# Side-chain swaps in a nanobody against a molybdopterin synthase sulfur carrier subunit

A loop phenylalanine near the N-terminus is the landmark of this site on the molybdopterin synthase sulfur carrier subunit from Sphingobacteriaceae. The site also includes hydrophobic strand residues, an acidic loop and the C-terminal tail. All structures and binding effects here are model predictions, and experiments might show otherwise.

Target: MITLEFFAGLKDYFPAVMSLEEIPNDIGSLRRYLRGQKPLASALLEQCRFAVDDTFIDEDYRPHHGDIVLVIPPSSGG

Starting nanobody: DVQLVESGGGLVQPGGSLRLSCAASESIFSGKRMAWYRQGPGEQRELVAVIFRSGRAVYADSVKGRFTISRDNAKNMVYLLMSNLRPEDTAVYYCNRNFLGPWGQGTQVTVSS

A model of the two together, with the target as the first chain:
Amino acid sequence: MITLEFFAGLKDYFPAVMSLEEIPNDIGSLRRYLRGQKPLASALLEQCRFAVDDTFIDEDYRPHHGDIVLVIPPSSGG
Amino acid sequence: DVQLVESGGGLVQPGGSLRLSCAASESIFSGKRMAWYRQGPGEQRELVAVIFRSGRAVYADSVKGRFTISRDNAKNMVYLLMSNLRPEDTAVYYCNRNFLGPWGQGTQVTVSS
Repeated sequence: MITLEFFAGLKDYFPAVMSLEEIPNDIGSLRRYLRGQKPLASALLEQCRFAVDDTFIDEDYRPHHGDIVLVIPPSSGG
Repeated sequence: DVQLVESGGGLVQPGGSLRLSCAASESIFSGKRMAWYRQGPGEQRELVAVIFRSGRAVYADSVKGRFTISRDNAKNMVYLLMSNLRPEDTAVYYCNRNFLGPWGQGTQVTVSS
């Protein structure tokens, strides 16, 4: 129901693209879900930013059907 | 039906520069973020740079400081200026708005001494 796209720096933990059939309530829930799926990536995921379309989104953004969510790891040194 | 055309690739020595171009149809380009992806030999396609409609750019750490993505909204063009190229940058480079396709043929960049 939504699609996640991961930057190259995250592909060691997640595929480059994956689908979630169940839409998370908000981005905070999505982050927690991803941490549960790959606990070794937890520190990295805490620092990730998310974007939909042309907009960076915060923890309270509520995804809807058809969203393509870009998962952006922190830059080096950050 | 072909809505993405990448060009500007070539053979270059380490430390060299190339400028890639992407012509996209208005239906793909207008009002959307655009991105450059690359696929090295035997590897999966990976996202290396994104440019939002506003012109704000985000880069993978492996290319940050060496690559510059830009766009010309009036011409539906996306560019990737690559400098200080390294052998690990060797790949076919593709532009798109996301991973879901459709894909162009890409443009080959080969960095060898």

Numbering runs sequentially along each chain, without an antibody scheme. Initially, binder L47, V50 and V58 packed against that phenylalanine, target F7, while binder R33 and E46 formed salt bridges with target E5 and K11, respectively. Every swap was made in the binder, starting from the best design so far.

## 1. Position 52

F to Y at position 52 was predicted to be highly detrimental to binding. In CDR2, F52 had packed against target D54 and F56, but the variant could not be placed reliably. The added hydroxyl may have been too long or too polar for this spot.

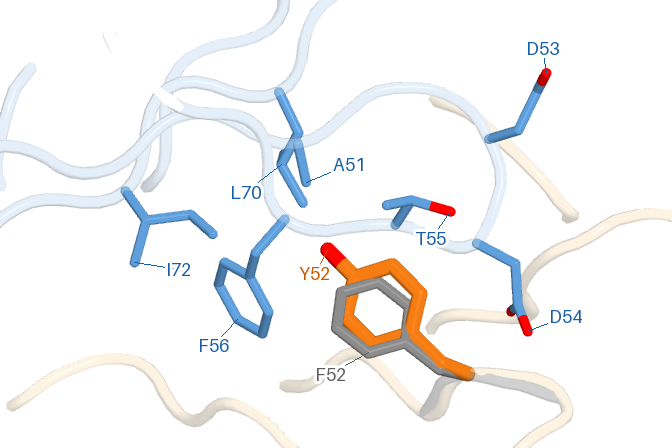
F to Y at position 52, overlaid on the earlier pose near target D54 and F56, with the old side chain gray, the new one orange and target residues blue. Throughout, dashed lines are the polar contacts of just the one model drawn; only those that persist from model to model count as bonds in the text.

## 2. Position 52

F to H at position 52 produced much looser predicted binding, again without a dependable pose. Histidine is aromatic but smaller and more polar, so it probably packed less well against target F56.

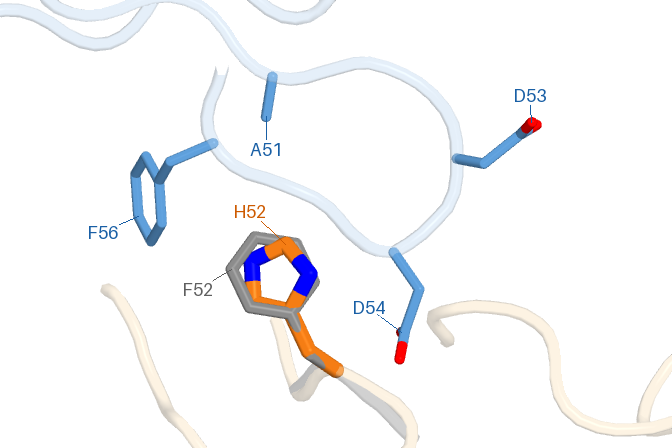
F to H at position 52, overlaid on the earlier pose near target D54 and F56.

## 3. Position 52

The binder was altered by F to D at position 52, and its modelled grip loosened greatly. The complex was uncertain. Aspartate removed the ring and would plausibly be repelled by target D53 and D54.

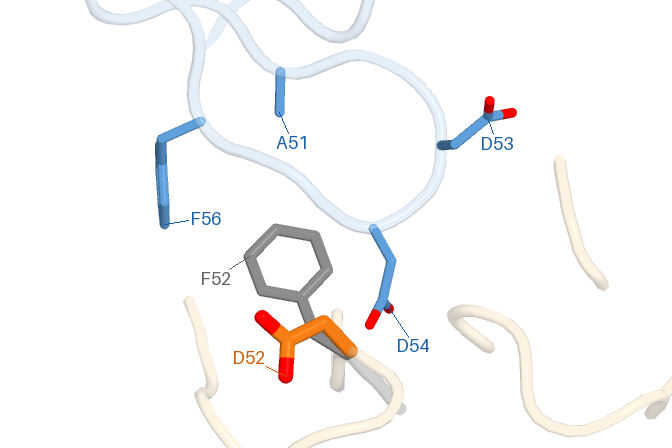
F to D at position 52, overlaid on the earlier pose near target D53, D54 and F56.

## 4. Position 50

When V to A at position 50 was introduced, predicted binding weakened. This CDR2 valine had touched both target F7 and L70. The variant had no trustworthy pose, but alanine may have left a gap in that hydrophobic cluster.

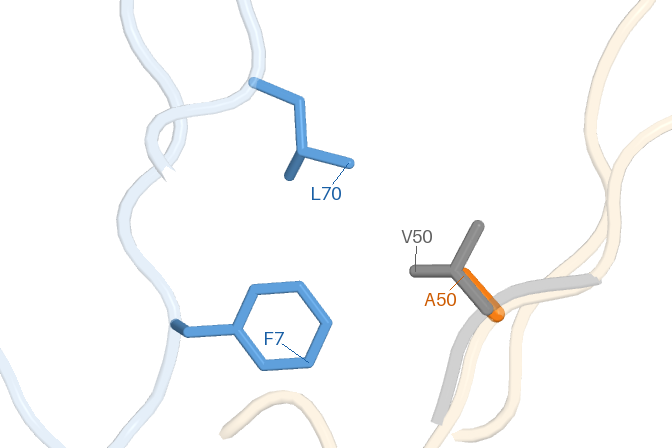
V to A at position 50, overlaid on the earlier pose near target F7 and L70.

## 5. Position 53

R to S at position 53 was predicted to benefit binding. Serine kept arginine's backbone hydrogen bond to target D54 and added another through its side chain. Binder R33 also gained packing on target D53, and binder F52 on target A51. A short hydroxyl-bearing residue apparently let CDR2 fit the acidic loop more closely. This variant became the best design so far.

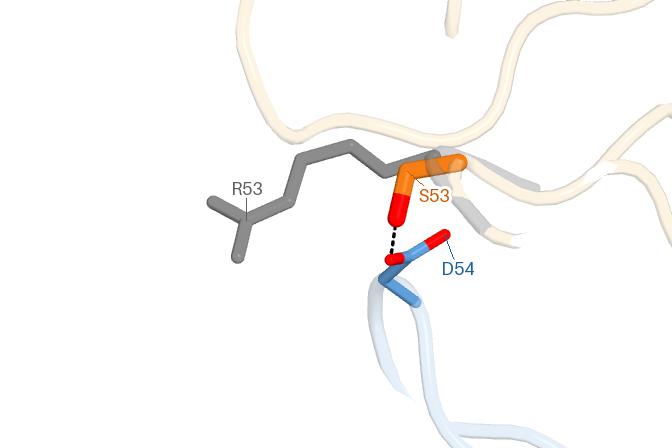
R to S at position 53, beside target D54.

## 6. Position 52

F to N at position 52 gave far looser computed binding than the best design so far. The ring had rested on target A51, D54 and F56, whereas asparagine yielded no credible pose. Since an uncharged replacement also fared poorly, lost nonpolar packing seemed a likelier common cause than charge.

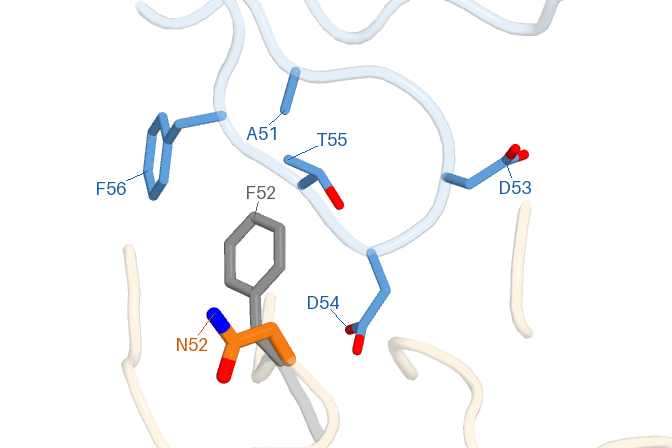
F to N at position 52, overlaid on the earlier pose near target A51, D54 and F56.

## 7. Position 59

Swapping Y to L at position 59 tightened the modelled grip. Both residues only grazed target F7 from CDR2, so the contacts did not explain the gain. L59 was carried forward with S53.

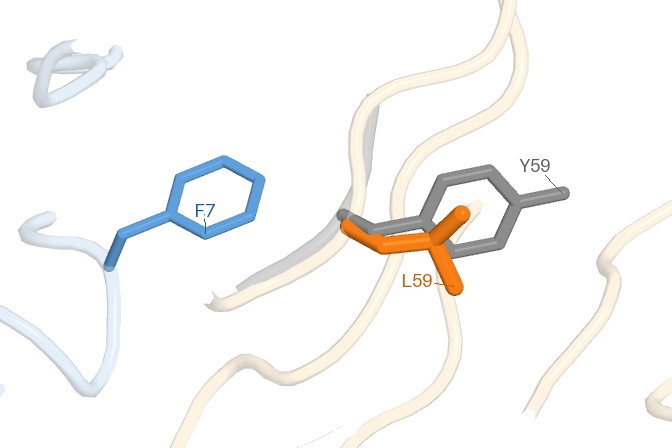
Y to L at position 59, near target F7.

## 8. Positions 50, 53, 58 and 100

With V to L at position 50, S to G at 53, V to W at 58 and L to M at 100, predicted binding was greatly weakened. The pose became unreliable. Larger residues at 50 and 58 may have crowded target F7, glycine lacked serine's hydroxyl for target D54, and methionine replaced a CDR3 leucine that had packed on target I68. No single swap could be blamed.

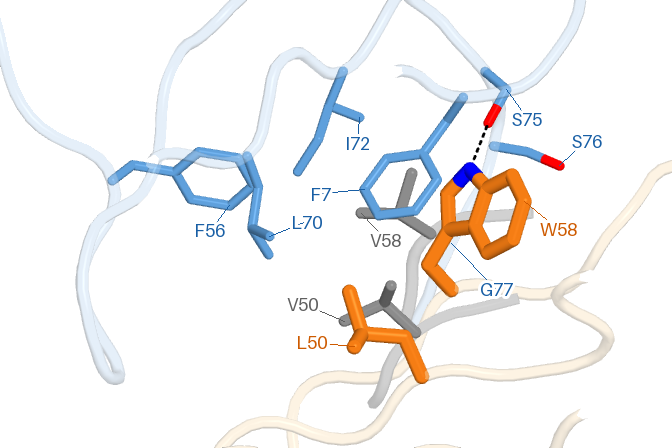
V to W at position 58 and V to L at 50, with target F7, F56, L70 and I72.

## 9. Positions 32, 56, 58 and 59

Together, K to H at position 32, R to E at 56, V to Y at 58 and L to F at 59 were predicted to favor binding. In CDR1, H32 hydrogen-bonded to and packed on target D53, where lysine had only brushed D54. Binder E56 turned a like-charge encounter with target R49 into a salt bridge and still packed on target F56.

Binder Y58 extended valine's contact with target F7 to F56, I72, S76 and G77, and hydrogen-bonded to R49. Binder F59 packed on target G78, and the backbones of binder F59 and A57 paired with target S76 and G78, respectively. Binder E46 and L47 lost contacts with target A8, while binder D61 gained one. The individual contributions could not be separated, and all four swaps were kept.

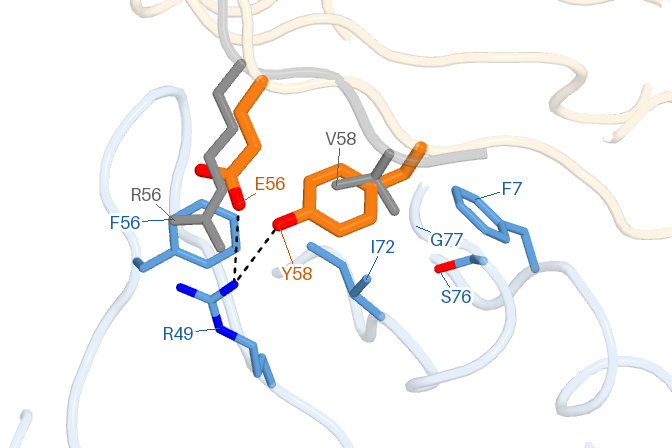
V to Y at position 58 and R to E at 56, with target F7, R49, F56 and I72.

## 10. Position 58

Y to N at position 58 produced looser predicted binding. Asparagine still touched target F7 and I72 but no longer reached R49, F56, S76 or G77. Binder F59 and K64 also lost contacts with the target's tail, suggesting that the tyrosine helped hold it in place.

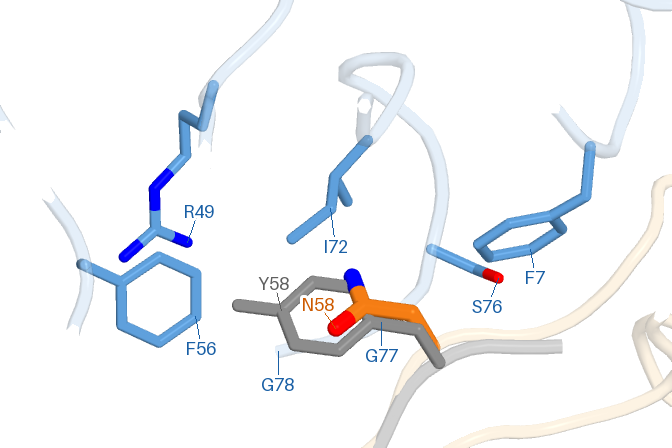
Y to N at position 58, with target F7, R49, I72 and S76.

## 11. Position 99

The swap of F to S at position 99 left the modelled grip about as it was. This CDR3 residue kept its backbone hydrogen bond and packing with target E5. A new hydrogen bond to E5 may have offset lost packing on target V17. F99 was retained.

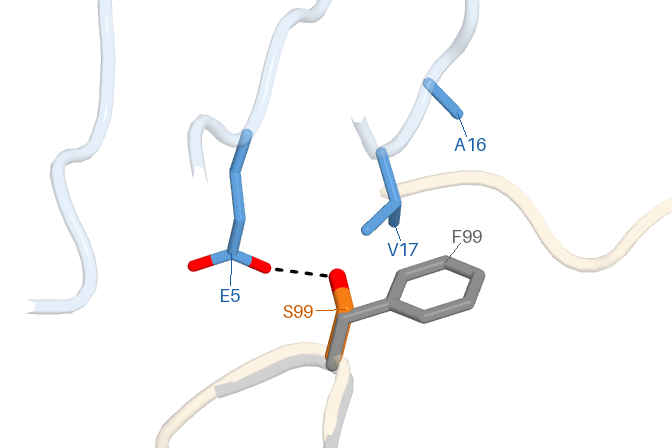
F to S at position 99, with target E5, A16 and V17.

## 12. Position 99

When F to H at position 99 was introduced, predicted binding was essentially unchanged. Histidine preserved the backbone bond to target E5 and the packing on E5 and V17. Side-chain identity seemed to matter little here, and F99 again stayed.

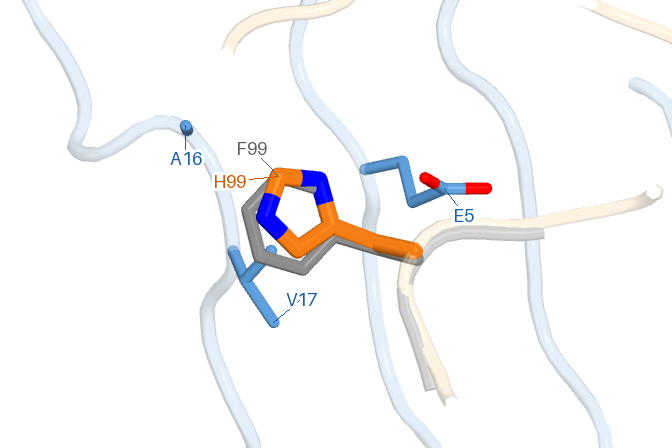
F to H at position 99, with target E5, A16 and V17.

## 13. Positions 32, 58, 59 and 99

Combining H to K at position 32, Y to A at 58, F to Y at 59 and F to Y at 99 was predicted to harm binding severely. Binder K32 formed a salt bridge with target D53, and Y99 kept phenylalanine's contacts. However, binder A58 packed only on target F7, and binder A57, Y59 and K64 lacked the earlier bonds to the tail. That loss was the likeliest cause, though no swap was isolated.

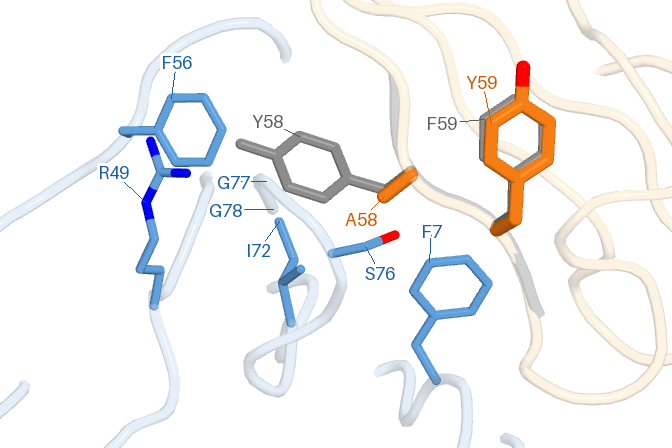
Y to A at position 58 and F to Y at 59, with target F7, R49 and S76 to G78.

## 14. Positions 52, 98, 99 and 100

F to L at position 52, N to H at 98, F to N at 99 and L to F at 100 produced much looser computed binding. No convincing pose emerged. Binder F52 had packed on target A51, D54, F56 and I72, and losing its ring fitted the earlier pattern. Enlarging binder N98 and L100, both against target I68, could also have contributed.

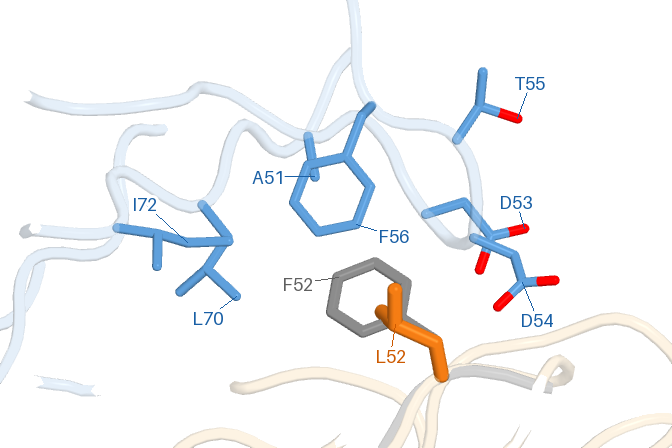
F to L at position 52, overlaid on the earlier pose near target A51, D54, F56 and I72.

## 15. Positions 31, 53, 58 and 59

The binder received G to Y at position 31, S to G at 53, Y to G at 58 and F to K at 59, and its predicted grip loosened sharply. Binder Y31, like glycine, hardly met the acidic loop, and G53 kept only the backbone bond to target D54. Binder G58 and K59 merely skimmed the target, H32 lost target D53, and A57 lost target G78. These losses probably acted together.

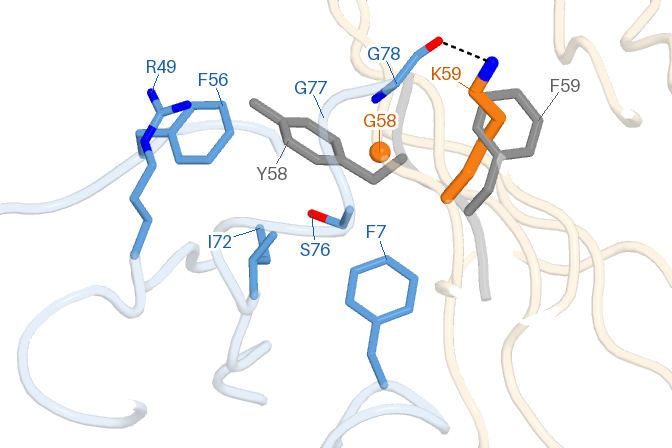
Y to G at position 58 and F to K at 59, with target F7, R49 and S76 to G78.

## 16. Position 98

With N to F at position 98, predicted binding was greatly weakened. Both side chains packed on target I68, so the contacts offered no explanation. The ring may have been too bulky for this part of CDR3.

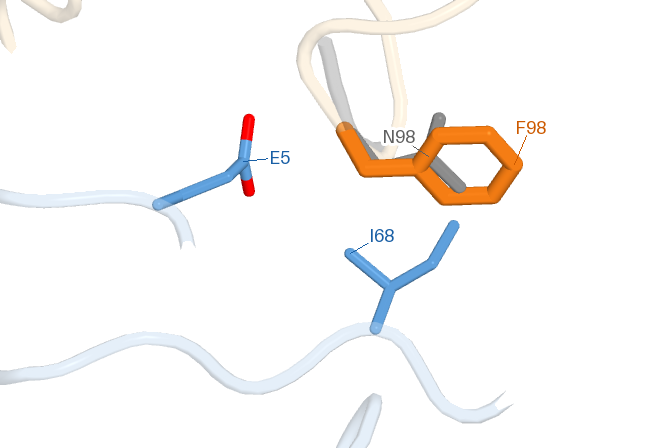
N to F at position 98, with target E5 and I68.

## What the predictions favor for this target

Variant 9 was the best overall, with a confidently modelled interface and far better predicted binding than the start. It carried H32, S53, E56, Y58 and F59.

Final nanobody: DVQLVESGGGLVQPGGSLRLSCAASESIFSGHRMAWYRQGPGEQRELVAVIFSSGEAYFADSVKGRFTISRDNAKNMVYLLMSNLRPEDTAVYYCNRNFLGPWGQGTQVTVSS

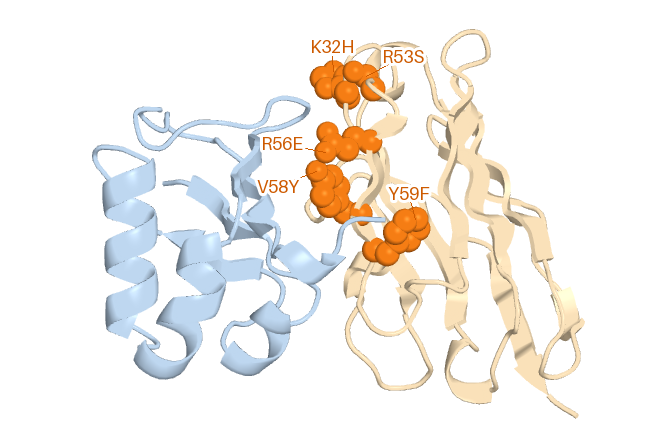
The final complex, with the target pale blue, the binder pale orange and side chains differing from the start as orange spheres.

The predictions favored a hydrophobic core on target F7, F56, L70 and I72, supplied by binder V50, F52 and Y58. Position 52 preferred phenylalanine to every alternative tried, position 50 suited valine, and position 58 suited a tyrosine that reached both target R49 and the tail.

Around this core, they favored serine at binder position 53 against target D54. Binder H32 against target D53, E56 against target R49 and F59 along the tail also belonged to the best design, but were gained only as a group. Binder R33 and E46 retained their salt bridges and were never varied. Position 99, which bonded through its backbone, tolerated serine and histidine.

The changes to avoid, by these predictions, were replacing binder F52, shrinking V50 or Y58, and putting a bulky ring at position 98.